A nanobody against a Bacillus DNA primase domain

A surface that mixes oily and charged side chains poses a chemical problem: a binder must cover the oily ones without cutting the charged ones off from water or a partner. The site here, made of strands and loops, is such a surface. It belongs to a Bacillus DNA primase/nucleoside triphosphatase C-terminal domain-containing protein, possibly represented by a single domain. All the complexes are computer models, and the binding outcomes drawn from them are predictions rather than measurements.

Target sequence: MNNEVVRSKLTEIKKLKKIIAEYENKSRKRNTQDIRSVQVFINSNYEKSFYNDTEKFVDLYNEYKEWCKENEDMYRFSVISFEYYLHDLGFDIRKVSRSSNKFVFGIRKKGDSIAPKTNL

Starting nanobody: QVQLQESGGGSVQPGGSLTLSCAASGYTDNIIDMGWFRQAPGKENEGVAAIEKSRGITTYADSVKGRFTISRDNAKDTVYLRMNSLKPEDTAIYYCASWVLDSSRDEIIAYWGQGTQVTVSS

Computed backbone of the complex, before any changes:
Amino acid sequence: MNNEVVRSKLTEIKKLKKIIAEYENKSRKRNTQDIRSVQVFINSNYEKSFYNDTEKFVDLYNEYKEWCKENEDMYRFSVISFEYYLHDLGFDIRKVSRSSNKFVFGIRKKGDSIAPKTNL
Amino acid sequence: QVQLQESGGGSVQPGGSLTLSCAASGYTDNIIDMGWFRQAPGKENEGVAAIEKSRGITTYADSVKGRFTISRDNAKDTVYLRMNSLKPEDTAIYYCASWVLDSSRDEIIAYWGQGTQVTVSS
């Protein structure tokens, strides 16, 4: 085997080792994200409230996604997992009659009034 | 639009009982929940009890659990609040509230009644 072929193989091995090391670093960074992100999001921005207080589920999930962009140490869950963790936190989530949306019940944004808005 | 009319308020001695009524009228088909809030002088409104239309699930504030009972008459679109073992701290204006789906905006909107006074004094 001549010296040019050996040098070429060694160069290729060095490139592959670098690629593998970069992949392993990305995997470690992903594994260090905080998986309590739903609980932290809710406890930071919302509180349990009287049953009649509601949030539209899709709006709450969209807020969570935007919050995760600003909190990069937090693992962003899928919408299915987000709903599971809201149930685990004790919130009732359901479609109401004649609506195309699910609503989260018993939840209120911190700082909001506890009285319902009136149309009178 | 939904209109709410409360009745049944009054004065009682500590340990007494009252039953409040709230009749809903207008476009009541989209009512999801009905309930009661109260406001004492100088205090914030607080939720007291609620009942959902579809499943009949009830919710109570901790301060009234075991003493108050909410119920619904589906045929009349009327909710009741039976208040037993009344205490001076239950003195407040009691407001009926109704959560209604606005299907055109796909939003839940609350309507309030005018309130009824409950006074508990020795």

Residues are numbered sequentially along each chain, not by an antibody scheme. The starting nanobody is the first running best.

Trial 1. With S104D and I108Y, both in CDR3, computed binding goes up. The binder's I108 lies against target T54 and F103. Tyrosine keeps those contacts, extends to target V96 and F105, and hydrogen-bonds to target N52, while the binder's D104 finds no lasting partner. The nanobody resettles, giving up CDR2 salt bridges to target D92 and R94. Fuller coverage of the hydrophobic patch plausibly helps, though neither edit is tested alone. Both carry forward.

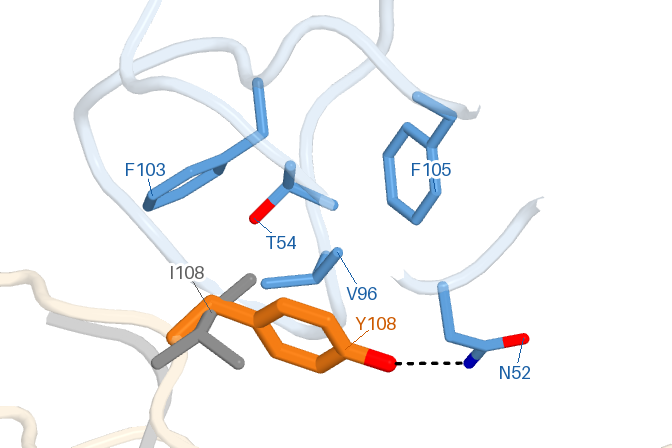
I108Y beside target N52, T54, V96, F103 and F105, with the old side chain gray, the new one orange and target residues blue. Here and below, any dashes link polar atoms that lie close in one sampled model; only those that persist from model to model count as bonds in the text.

Trial 2. L101F, D106S and Y111G, all in CDR3, send computed binding sharply down. In the running best, the binder's L101 rests on target S99, its Y111 on target K117, and its D106 hydrogen-bonds to the target loop at S100 and N101. The variant cannot be placed reliably, so its contacts are unknown. Losing the aspartate's bonds is one possible cause.

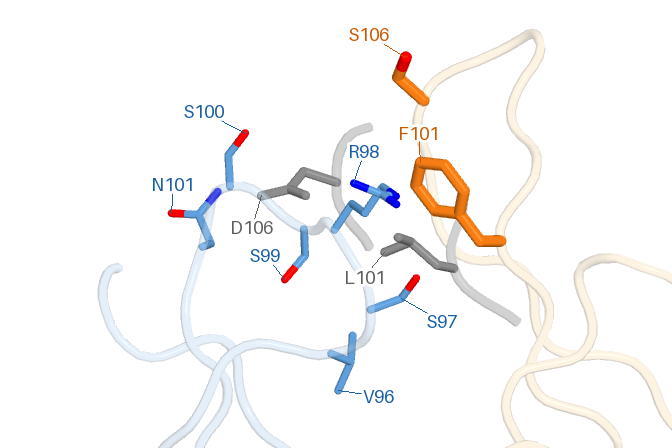
D106S and L101F near target V96 through N101, with the variant laid onto the earlier design's pose.

Trial 3. Under L101G and Y108I, computed binding again goes down steeply. No trustworthy pose emerges. Glycine removes the side chain that meets target S99 and may loosen CDR3, while isoleucine cannot make tyrosine's hydrogen bond to target N52. Their shares of the loss cannot be separated.

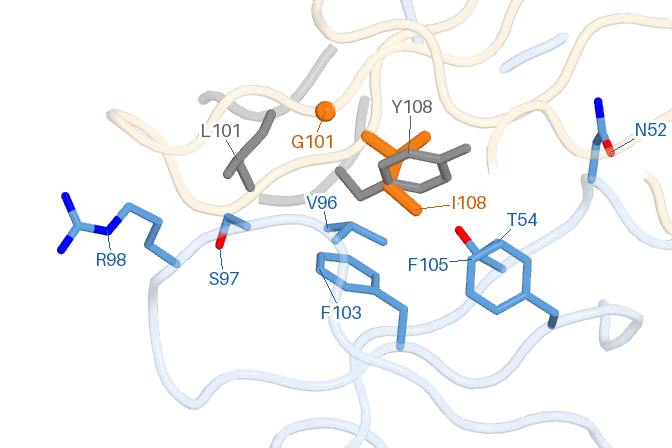
Y108I and L101G near target N52, T54, V96, R98, F103 and F105.

Trial 4. A110R is made alone in CDR3, and computed binding goes down. The alanine only grazes target K117. Arginine forms a salt bridge with target D53 but also approaches the positive target R108. The nanobody moves, and its framework N45 loses hydrogen bonds to target R108 and I114. Repulsion and rearrangement may outweigh the new bridge.

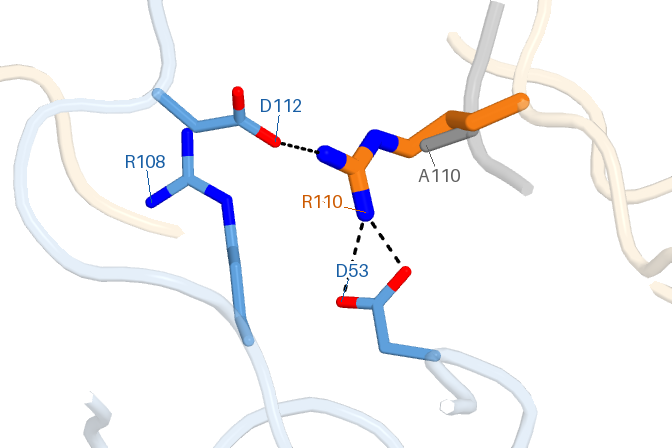
A110R near target D53, R108 and D112, with the old binder laid onto the new pose.

Trial 5. Combining D33G, L101Y and A110R makes computed binding go up. In CDR1, glycine brushes target N52 just as aspartate does. The binder's Y101 leans on target V96, whereas leucine meets target S99. Its R110 now bridges to target D112 as well as D53, though target R108 remains close. Since A110R alone is unfavorable, the other edits, singly or together, make the difference, perhaps by seating the arginine between the acids. All three enter the running best.

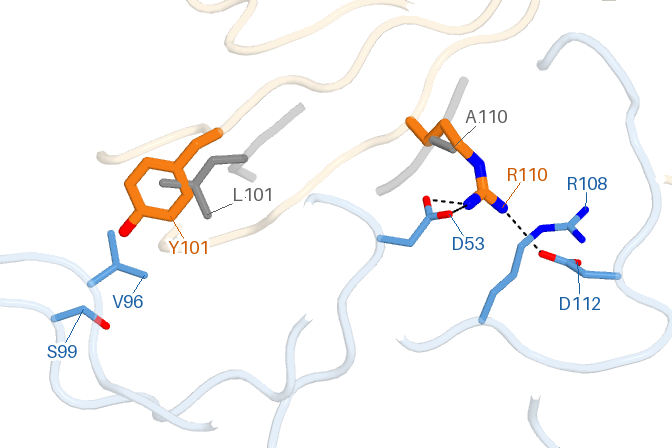
L101Y and A110R near target D53, V96, S99, R108 and D112, with the old binder laid onto the new pose.

Trial 6. R55N and Y108I leave computed binding about level. In CDR2, asparagine hydrogen-bonds to target Y51, where arginine has no stable contact. Isoleucine still covers target T54, V96 and F103 but misses F105. A gain may offset a loss; either way, tyrosine is replaceable in this setting. The running best stands.

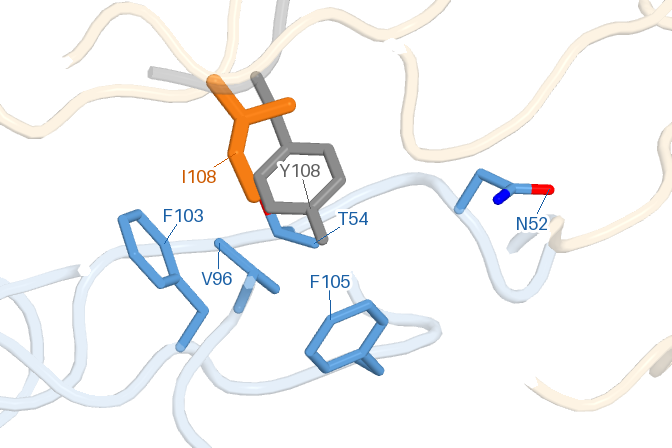
Y108I beside target N52, T54, V96, F103 and F105.

Trial 7. Computed binding goes down with Y101R and Y108L. The arginine keeps tyrosine's contact with target V96, reaches target S99 and hydrogen-bonds to the backbone of target R98. Leucine holds target T54 and F103 but lets go of V96 and F105. Thinner hydrophobic coverage, or a positive charge beside target R98, could explain the decline.

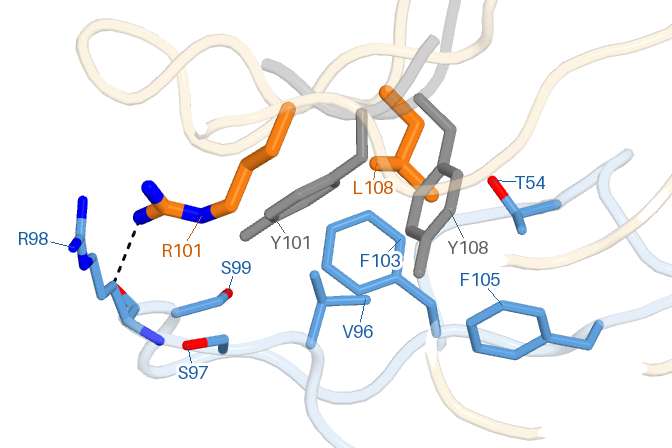
Y108L and Y101R near target T54, V96, R98, S99, F103 and F105.

Trial 8. I32F in CDR1 and A50P in CDR2 take computed binding far down. In the running best, the binder's I32 sits against target N52 and its A50 against target F50. The variant has no dependable placement. A larger ring may crowd the interface, or proline, which lacks a backbone NH, may disturb the nanobody's strand.

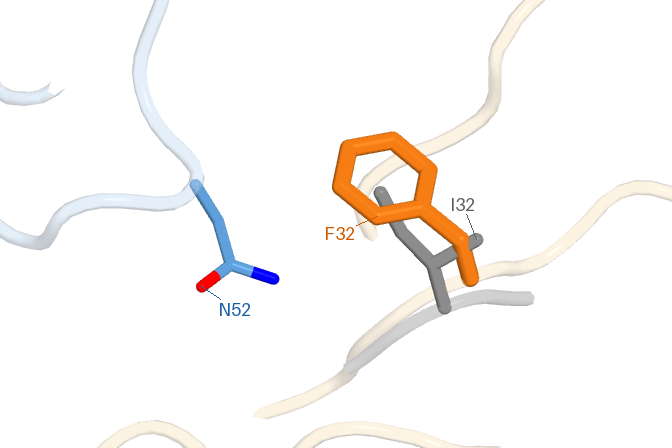
I32F beside target N52.

Trial 9. For N30G, S103E and R110K, computed binding goes down. Binder positions 30 and 103 make no persistent contact before or after. Lysine keeps the salt bridge to target D53 but loses the one to target D112. Arginine's broader charged group may span these acids better, but the accompanying edits could also account for the result.

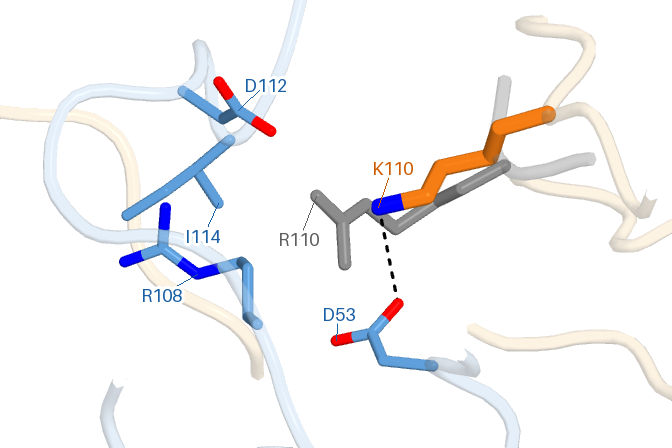
R110K near target D53, R108, D112 and I114.

Trial 10. W99Y with Y101A brings computed binding down by a wide margin. The binder's W99 in CDR3 lies across target F50, N52 and D53, hydrogen-bonding to the last, while its Y101 covers target V96. Both replacements are smaller, and the model finds no convincing arrangement. Lost packing is a reasonable inference, though it cannot be assigned to either edit.

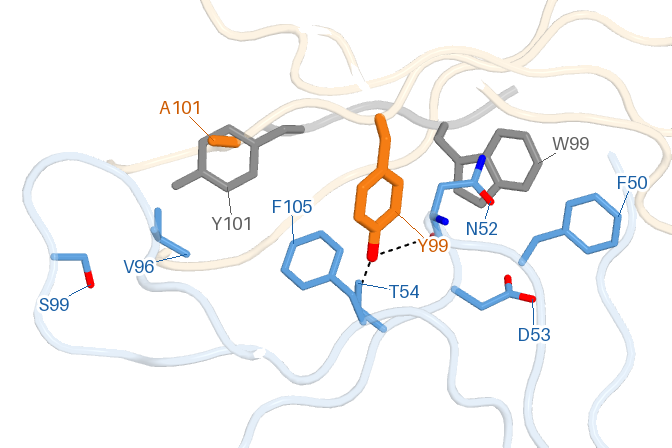
W99Y and Y101A near target F50, N52, D53, T54, V96, S99 and F105.

Trial 11. When G33S, Y108I and R110P are made together, computed binding goes down. Serine gains a hydrogen bond to target N52, and isoleucine touches the same target residues as tyrosine. Proline gives up the salt bridges to target D53 and D112 and constrains the CDR3 backbone. That makes it the likeliest culprit, although it is not tested alone.

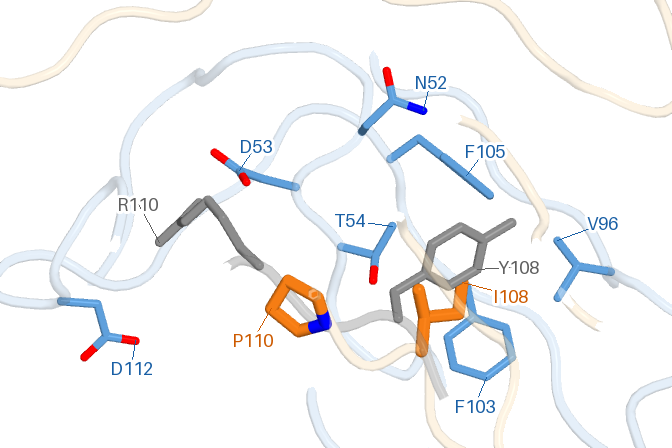
Y108I and R110P near target N52, D53, T54, V96, F103, F105 and D112.

Trial 12. On its own, S103E in CDR3 makes computed binding go down. Glutamate forms a salt bridge with target R98, where serine has no regular partner. However, the nanobody shifts, so its I32 leaves target N52 and its F37 and N45 leave target R108. An exposed bridge may not repay those losses. This edit could also explain trial 9.

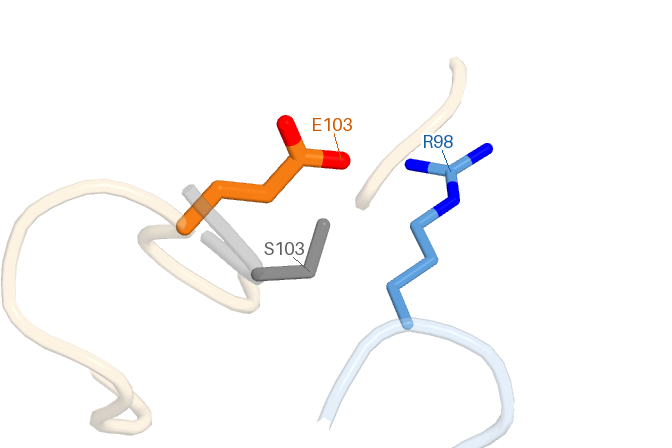
S103E beside target R98, with the old binder laid onto the new pose.

Trial 13. After D106M and E107Q in CDR3, computed binding goes down heavily. The aspartate hydrogen-bonds to target S99 and N101; methionine loses these bonds and makes only a backbone hydrogen bond to target K56. Glutamine, like glutamate, merely skims target K56. The contacts suggest that the target loop prefers a short, charged acceptor, although both edits remove negative charge.

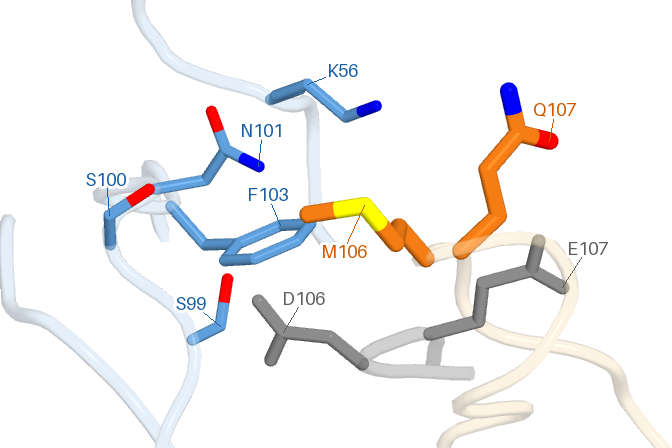
D106M and E107Q near target K56, S99, S100, N101 and F103.

Trial 14. Computed binding goes down with E107H alone. Glutamate makes only faint contact with target K56, and histidine only faint contact with target T54, E55, K56 and F103. Such light touches explain little. A lost attraction to the lysine may matter, as may a repositioning that again draws the binder's F37 and N45 off target R108.

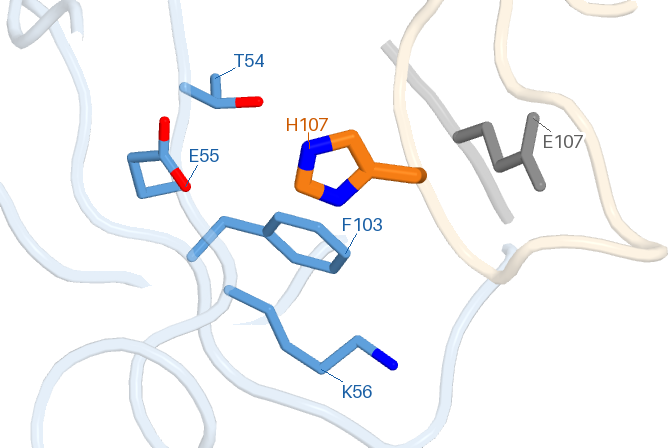
E107H near target T54, E55, K56 and F103.

Trial 15. With T59A, D106W and Y108F, computed binding goes a long way down. No credible complex is obtained. The edits trim the CDR2 threonine that meets target F50, replace the aspartate bonded to target S99 and N101 with a bulky ring, and remove tyrosine's hydroxyl. Every variant lacking the binder's D106 fares badly, though each has other edits too.

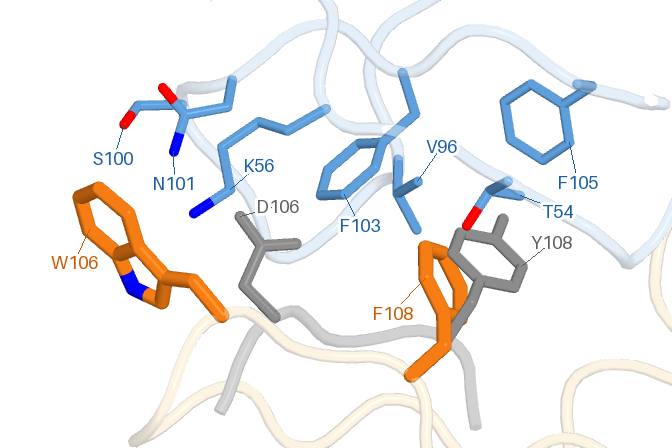
Y108F and D106W near target T54, K56, V96, S100, N101, F103 and F105.

Trial 16. S54K is made in CDR2, and computed binding goes up. Neither serine nor lysine holds a contact with the target, so the contacts do not explain the gain. The edit is kept.

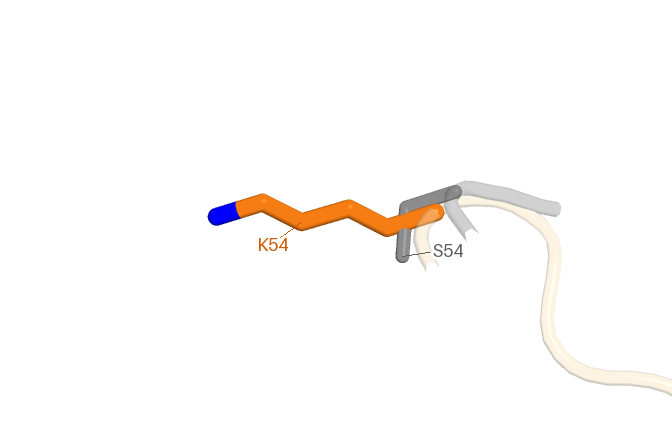
S54K, with no target residue close enough to be drawn.

The best design overall is that of trial 16, carrying D33G, S54K, L101Y, S104D, I108Y and A110R. Its computed binding is far above that of the start, and its modeled interface is moderately confident.

Final nanobody: QVQLQESGGGSVQPGGSLTLSCAASGYTDNIIGMGWFRQAPGKENEGVAAIEKKRGITTYADSVKGRFTISRDNAKDTVYLRMNSLKPEDTAIYYCASWVYDSDRDEYIRYWGQGTQVTVSS

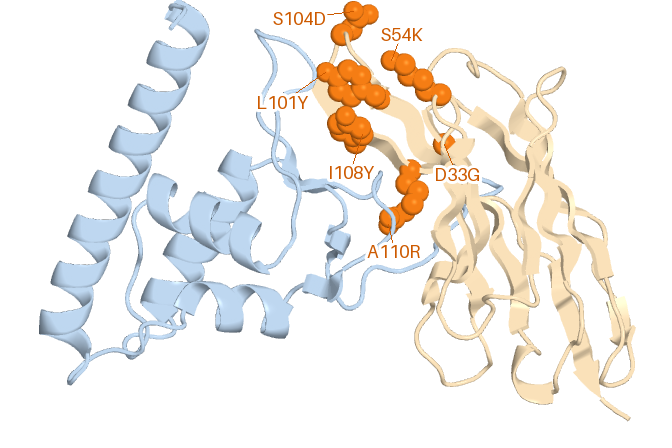
The final complex, with the target pale blue, the binder pale orange and side chains that differ from the start as orange spheres.

The predictions favor a binder whose CDR3 carries most of the interface. Tyrosines at binder positions 101 and 108 cover the hydrophobic patch around target V96, F103 and F105, though isoleucine can serve at 108 in some settings. Tryptophan at binder position 99 spans target F50, N52 and D53, and aspartate at 106 hydrogen-bonds to the loop around target N101. Arginine at binder position 110 pairs with target D53 and D112, but is favored only alongside the edits at 33 and 101. Around this core, the binder's F37, A50 and T59 meet target F50, its N45 bonds to target R108, and its Y95 and W112 rest on target I114.

The predictions disfavor glutamate at binder position 103 and histidine at 107. Less certainly, since these edits come in groups, they warn against replacing the binder's D106, shrinking its residues at 99 or 101, and placing proline at 50 or 110. A new salt bridge is not enough to improve predicted binding here, especially when it displaces contacts elsewhere.